# A nanobody against a Bacillus general stress protein

A cysteine sits in the strands at the centre of this site, with hydrophobic side chains beside it and lysines and glutamates around the rim. The target is a general stress protein from Bacillus, and the binder is a 123-residue nanobody (VHH).

Target sequence: MNRAESIKIGEKSMTLKNLIELYRLCRSAQHQLYICTKKTMCKIKDLLELEMFRMSNREKECLIVIEGKEAETLIRKAKSIVYQTNVQ

Starting nanobody: QVQLQESGGGLVQAGGSLRLSCAASGRISSDYSMGWFRQAPGKEREFVTAINLSDGSTNYADSVKGRFTISRDNAKNTAYLQMNSLKPEDTAVYYCAGWVFAAGIGSRNGFYWGQGTQVTVSS

A model of the two together, with the target as the first chain:
């Protein structure tokens, strides 16, 4: 059984840009990404699933869940993605 | 920390019924959700159903609507999955999951898997 780590994010952090970056982070590290609401959990298998979640979601908060051997490291990176200003 | 204890799996003929339970122990907030995923051989783990323990709201995958019912016993921090009209395609390992929304935005809220229980539906 792999480790699962999570972080709660708000509606303002659920931007398309942030969600794509989260997906890419997890895919490149061969980790599973899930997005949970109070009554559902979506396994994000590809960008289509991500867009379907984004378009259908009505919740003000969600839980980002990363599953894999390095989940603790990746969840910290995920926090940086969603709560840091882009300084390009 | 939260631990999930699953029970209730087994072998049943098509058309039969089984009831799964998932008991959470440890520190449980009032805004806690529990649910099930399943994984059939050679397939990816898929969502089945979930319930929010605080307000009782539920969600079901389309493939199980009308046949499966999730319920709760908050005194025991336990969710139950009643599976009726079982079909061979319901054969899978069923994993309980639990997650919480009690802490503020940015905090790590905890998400937990159970160990899984086998459900086998013979034709």
């Amino acid at each position: 059984m792999n480790r699962a780590e999570s972080i709660k994010i708000g509606e303002k952090s659920m931007t398309l840009k942030n969600l794509i970056e989260l997906y890419r982070l997890c895919r490149s590290a061969q980790h599973q990404l899930y997005i949970c609401t109070k009554k559902t959990m979506c396994k994000i298998k590809d960008l289509l699933e991500l867009e379907m979640f984004r378009m259908s979601n009505r919740e003000k908060e969600c839980l980002i869940v990363i599953e894999g051997k390095e989940a603790e490291t990746l969840i910290r990176k995920a926090k940086s993605i969603v709560y840091q200003t882009n300084v390009q | 920390q939260v631990q999930l204890q699953e029970s209730g799996g087994g072998l049943v003929q098509a058309g039969g019924s089984l009831r799964l339970s998932c008991a959470a122990s440890g520190r449980i907030s009032s805004d806690y959700s529990m649910g099930w995923f399943r994984q059939a051989p050679g397939k990816e783990r898929e969502f089945v159903t979930a319930i929010n323990l605080s307000d009782g709201s539920t969600n079901y995958a389309d493939s199980v609507k009308g046949r499966f019912t999730i319920s709760r016993d908050n005194a025991k921090n336990t969710a139950y999955l009643q599976m009726n009209s079982l079909k061979p395609e319901d054969t899978a390992v069923y994993y309980c999951a639990g997650w919480v929304f009690a802490a503020g935005i940015g905090s790590r809220n905890g998400f937990y898997w159970g160990q899984g229980t086998q459900v086998t539906v013979s034709s």

Every structure and effect described here comes from computer prediction, with nothing measured. Numbering runs sequentially along each chain, without an antibody numbering scheme.

At the start, the binder's CDR3 loop covers target C36 and runs along the strand carrying target S6 and K8. CDR1 and CDR2 meet the target's K38 loop, while the framework reaches its M41, K43 and E67. All mutations are in the binder, and each mutant is made from, and compared with, the running best.

## CDR3 over the target's strands

Q: If the binder carries F to V at position 101 and I to V at position 105, does binding get stronger?

A: No, predicted binding stays about the same. V101 keeps target T37, E61 and C62 but gives up K38, L63 and a hydrogen bond to K8. V105 no longer packs against target I9, G10 and Y83. Why these losses cost so little is unclear. The starting design remains the running best.

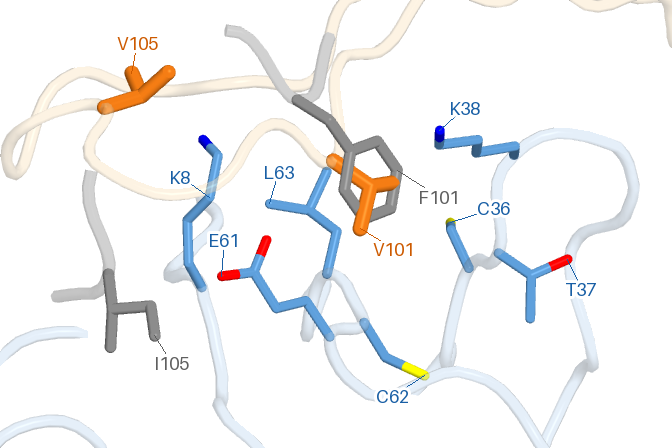
F to V at 101 and I to V at 105 near target K8, T37 and E61, with old side chains gray, new ones orange and target residues blue. Dashes in these pictures mark polar contacts in a single prediction; the discussion ignores those that don't recur across predictions.

Q: Is the target bound less tightly after F to W at position 101, A to G at 102, A to L at 103 and G to P at 104?

A: No, it is predicted to be bound more tightly. W101 keeps most of the phenylalanine's contacts, trading target L63 for E59, while positions 102 to 104 meet target K8 much as before. The broader ring or a proline-stiffened loop may help, though neither is tested alone. All four mutations carry forward.

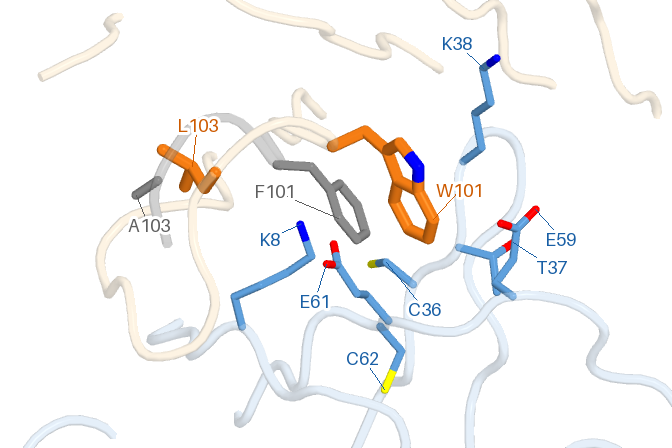
F to W at 101 and A to L at 103, with target K8, T37, K38, E59 and E61.

Q: Are W to T at position 99 and I to P at position 105 likely to hurt the interaction?

A: No, they are predicted to help. T99 still packs on target C36 and L63, but lets go of T37, K39 and T40, and P105 only grazes target K8. Binder D31 replaces D55 as the salt-bridge partner of target K38. Shedding bulk may let the binder settle differently. This mutant becomes the running best.

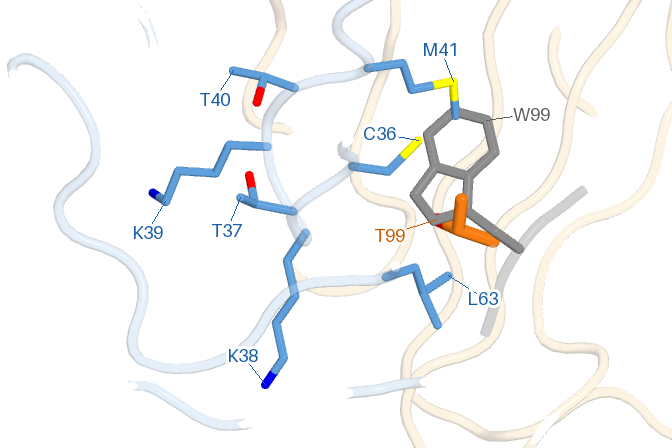
W to T at 99, with target C36, T40 and L63.

Q: Should I expect N to Q at position 59, W to L at 101, P to Y at 104 and F to M at 111 to leave binding intact, or change it?

A: Expect a large change for the worse, with no reliable placement of the binder. In the running best, W101 spans target C36, T37, K38 and E61 to L63, while F111 covers target A4, C36 and V65. Replacing both rings plausibly undermines that packing; N59 and P104 have little contact to lose.

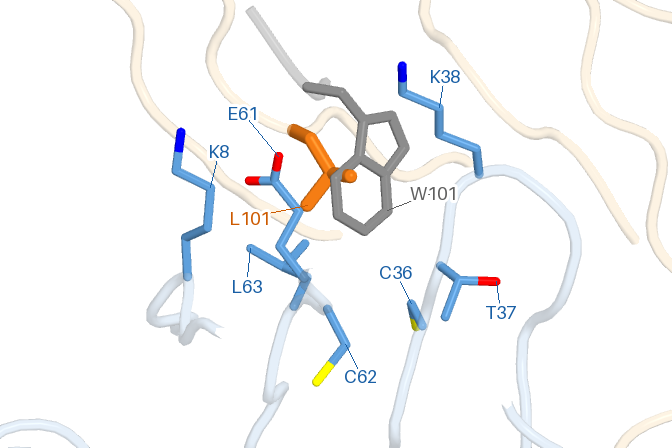
W to L at 101, with target C36, K38, E61 and L63.

Q: What do P to D at position 104 and N to T at position 109 do to complex formation?

A: It is predicted to be strongly disfavoured. The backbone of N109 hydrogen-bonds to target S6, whereas T109 merely brushes it. D104 loses the proline's faint contact with target K8. A branched threonine and a missing proline could each reshape the loop.

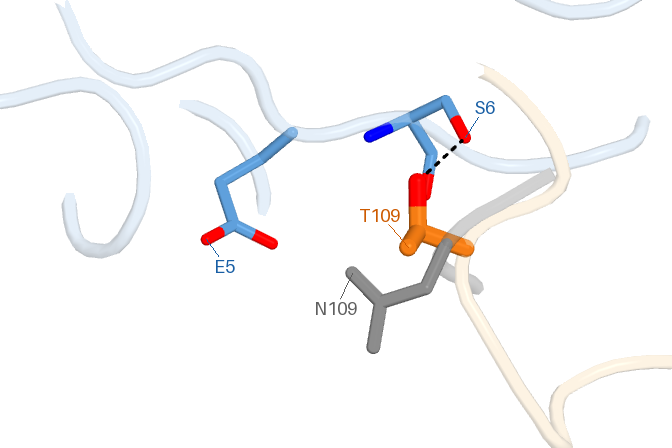
N to T at 109, with target E5 and S6.

## The K38 loop and the patch around target C36

Q: With D to W at position 31 and G to R at position 110, does the target bind more strongly?

A: No, predicted binding is much weaker. W31 forfeits the salt bridge to target K38. R110 keeps its backbone bond to target S6 and packs on L63, but brings positive charge close to target K8. Both changes look electrostatically unsuited to a site edged with lysines.

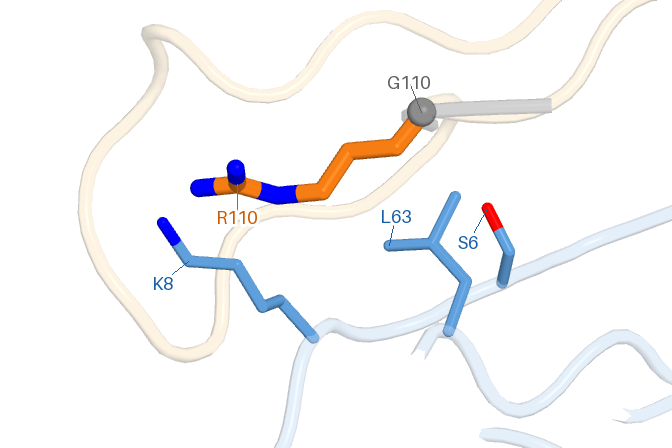
G to R at 110, with target S6, K8 and L63.

Q: Does the grip loosen after S to T at position 33, A to E at 97 and F to M at 111?

A: Yes, the predicted grip is far looser, and no trustworthy complex emerges. Beforehand, S33 hydrogen-bonds to the backbone of target K38 and A97 rests against target M41. A charged glutamate may suit that greasy spot poorly, and methionine lacks the flat face of F111, but the effects cannot be separated.

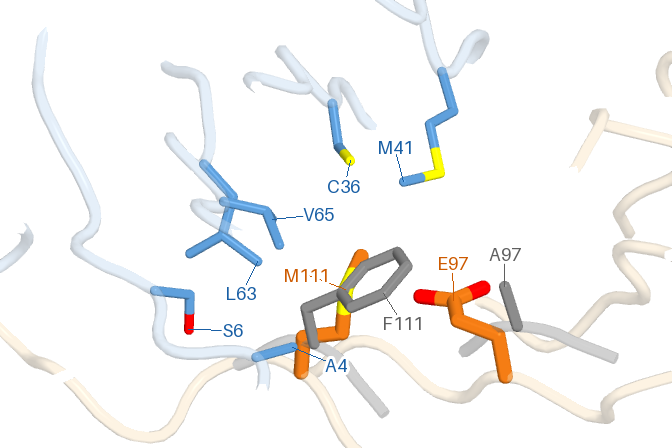
F to M at 111 and A to E at 97, with target A4, C36, M41 and V65.

Q: Could you tell me whether W to Y at position 101 and F to E at position 111 would harm the interaction?

A: Yes, severe harm is predicted, and the binding position becomes uncertain. Tyrosine keeps a ring at 101, though a smaller one. Glutamate puts charge where F111 meets the nonpolar target A4, C36 and V65, which seems the likelier problem.

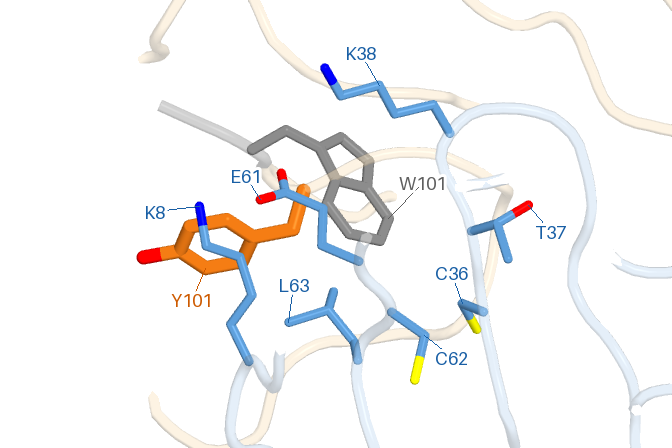
W to Y at 101, laid onto the earlier design's pose, with target T37, K38, E61 and L63.

Q: Do A to G at position 50, N to L at 59, N to F at 109 and F to G at 111 preserve binding, or alter it?

A: They are predicted to alter it greatly for the worse, leaving no dependable arrangement. The glycines remove the side chains that pack on target M41 (from 50) and on target A4, C36 and V65 (from 111), probably leaving cavities. F109 might also disturb the backbone bonds to target S6.

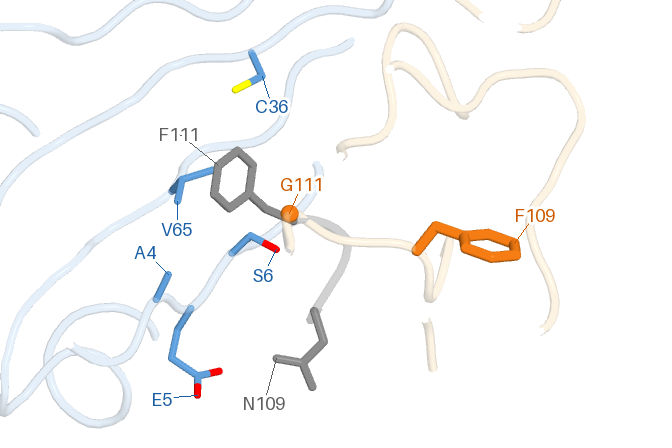
F to G at 111 and N to F at 109, laid onto the earlier design's pose, with target A4, S6, C36 and V65.

Q: How does complex formation respond to D to E at position 31, T to V at 99 and F to Y at 111?

A: The prediction disfavours it heavily. E31 retains the salt bridge to target K38 but not the packing, and V99 adds target M41. Y111 trades target A4 for L63, while W101 loses target E61. Such modest shifts hardly explain the drop, though the tyrosine hydroxyl may fit this nonpolar patch badly.

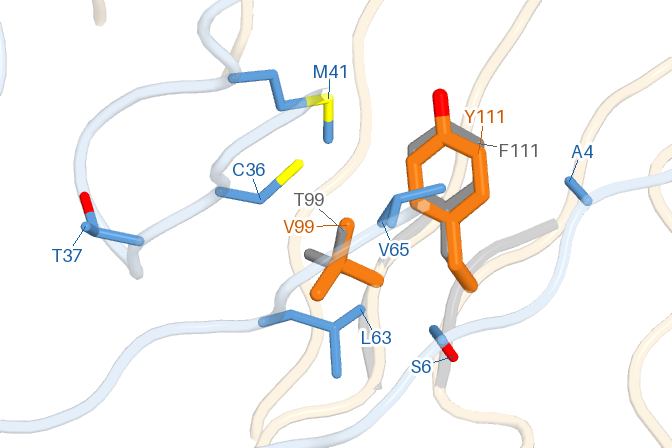
F to Y at 111 and T to V at 99, with target A4, C36, M41, L63 and V65.

Q: Would A to S at position 50, R to L at 108 and F to Y at 111 strengthen binding?

A: No, it is expected to weaken sharply. S50 still touches target M41. L108 packs on target I7 and escapes the like charge of target R76, but sacrifices the salt bridge to target E5. Y111 slips off target C36, and binder W113 loses target Y34 and E67. Tyrosine at 111 is again a suspect, without being isolated.

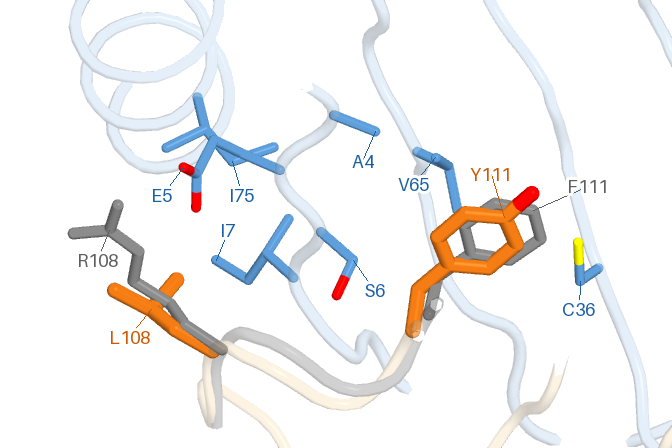
F to Y at 111 and R to L at 108, with target E5, I7, C36 and V65.

## The rim and the strand carrying target K8

Q: Is the target held less firmly after S to D at position 30, N to S at 59 and V to D at 100?

A: No, more firmly, according to the prediction. N59 only skims target K39 and T40, whereas S59 hydrogen-bonds to the K39 backbone, although binder N52 loses its bond to target K38. Neither aspartate gains a contact, but their charge might complement the target's lysines from a distance. All three mutations join the running best.

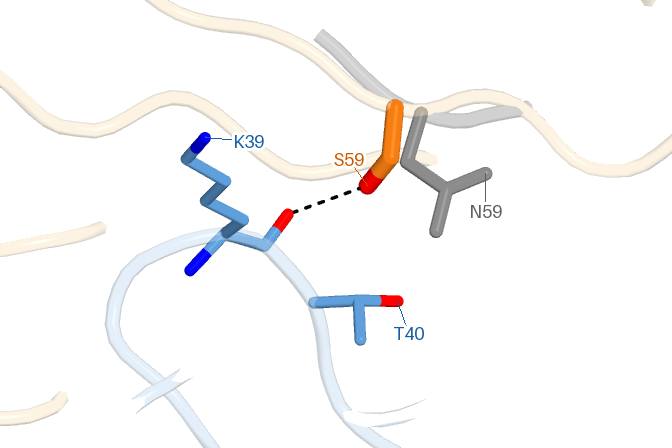
N to S at 59, with target K39 and T40.

Q: Is the interaction likely to suffer from W to I at position 101, P to W at 105, S to I at 107 and F to W at 111?

A: Yes, it is predicted to suffer badly, with no credible docking. Isoleucine offers less surface than W101, while tryptophan may overfill the space F111 occupies by target A4 and V65. Added bulk at 105 and 107 could also upset the backbone pairing of S107 with target K8.

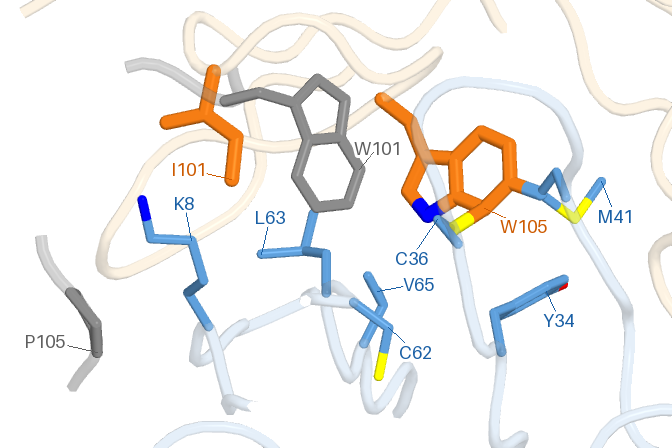
W to I at 101 and P to W at 105, with target K8, C36, C62 and L63.

Q: Should binding stay intact or change with N to E at position 52, S to A at 59, S to E at 107 and R to G at 108?

A: Predicted binding changes, much for the worse. E52 packs on target K38, but A59 loses the hydrogen bond to target K39 and E107 the pairing with target K8. G108 abandons the salt bridge to target E5 and the packing on I75. Together these losses probably loosen both sides of the interface.

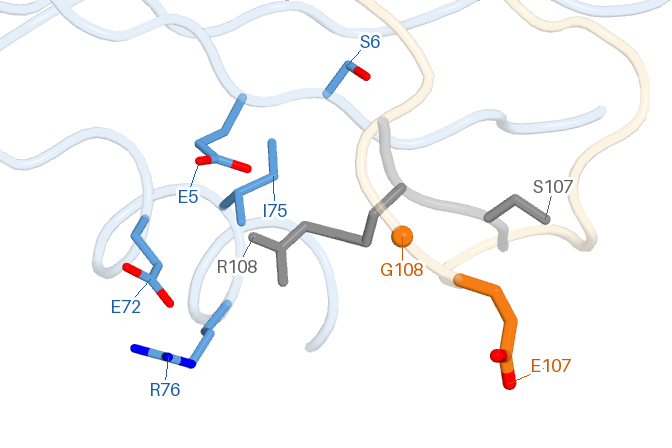
R to G at 108 and S to E at 107, with target E5, S6 and I75.

Q: What is the outlook for the complex with D to P at position 100 and L to Y at position 103?

A: Its formation is predicted to be far less favourable. P100 loses a slight touch on target L63, and Y103 lacks the backbone bond that L103 makes to target K8. Binder A97 and T99 also come off target M41 and C36, respectively, suggesting a shift of the loop.

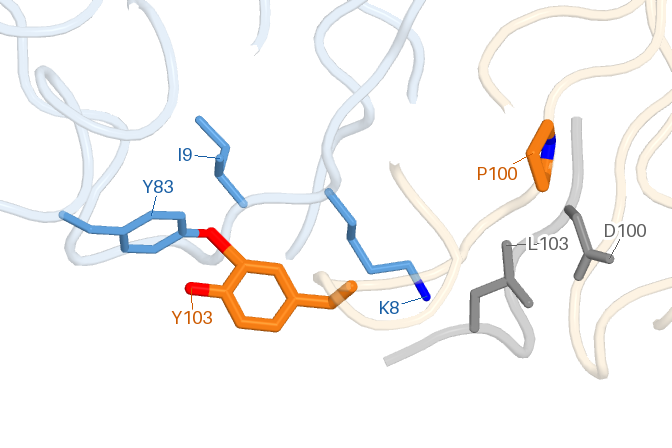
L to Y at 103 and D to P at 100, with the old binder laid onto the new pose, near target K8, I9 and Y83.

Q: If the binder takes N to W at position 52, T to S at 99 and G to S at 106, is binding stronger?

A: No, modelled binding is far weaker. W52 gains packing on target K38 to T40 and hydrogen bonds to the T37 and K38 backbone. However, S99 has only glancing contact with target C36 and L63, and F111 loses target A4. S106 still pairs with target K8 but swaps its bond to Y83 for packing. Gains at the rim apparently cannot offset the losses.

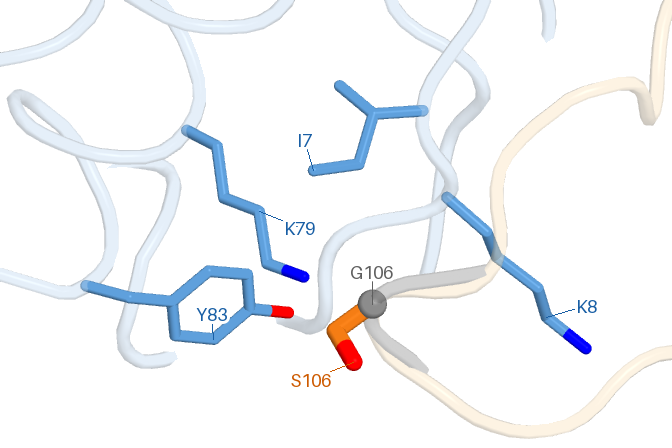
G to S at 106, with target I7, K8, K79 and Y83.

Q: Is the target bound less tightly after G to F at position 106 and G to D at position 110?

A: Yes, much less tightly in the prediction. F106 packs on target Y83 and D110 on target L63, but the glycines' backbone bonds to target K8, Y83 and S6 vanish, as does the pairing of S107 with K8. Glycine may allow a close approach that side chains obstruct.

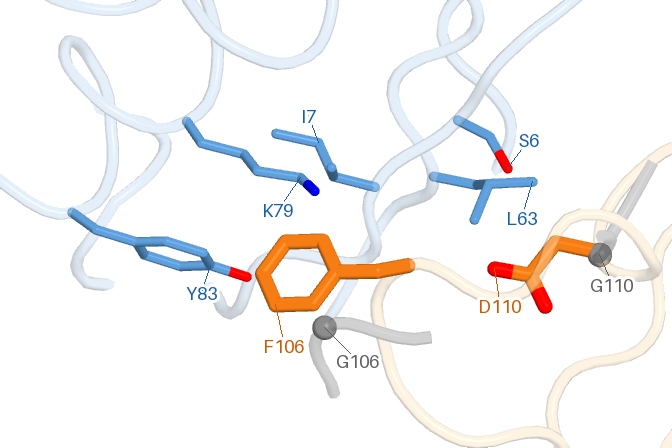
G to F at 106 and G to D at 110, with the old binder laid onto the new pose, near target S6, L63 and Y83.

## What the target wants from a binder

The best design overall is the mutant that adds D30, S59 and D100 to the inherited T99, W101, G102, L103, P104 and P105. It is predicted to bind far better than the start, with a confidently modelled interface.

Final nanobody: QVQLQESGGGLVQAGGSLRLSCAASGRISDDYSMGWFRQAPGKEREFVTAINLSDGSTSYADSVKGRFTISRDNAKNTAYLQMNSLKPEDTAVYYCAGTDWGLPPGSRNGFYWGQGTQVTVSS

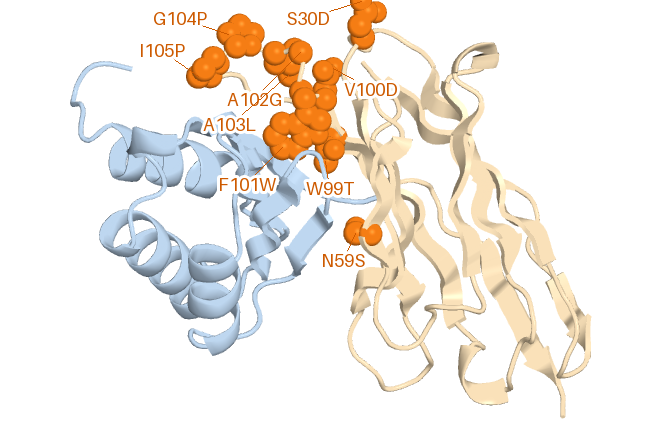
The final complex, with the target pale blue, the binder pale orange and side chains that differ from the start as orange spheres.

Since mutations always come in groups, preferences at single positions are inferences. At the centre, the predictions favour F111 over target A4, C36 and V65, a compact T99 against target C36 and L63, and a broad W101 reaching target T37, K38 and E61. Valine at 101 is tolerated in the starting loop, so a ring there is not always required.

Along the target's S6 and K8, they favour a loop that offers backbone hydrogen bonds from L103, G106, S107 and G110. At the rim, they favour complementary charges: binder D31 with target K38, R108 with E5, E44 with K43 and R45 with E67. Small polar S33 and S59 suit the backbone of the target's K38 loop, while nonpolar F37, F47 and A97 cover target M41.

The predictions argue against replacing F111, even with another aromatic, adding side chains at 106 or 110, placing charge against the hydrophobic centre, and trading backbone bonds or salt bridges for extra packing at the rim.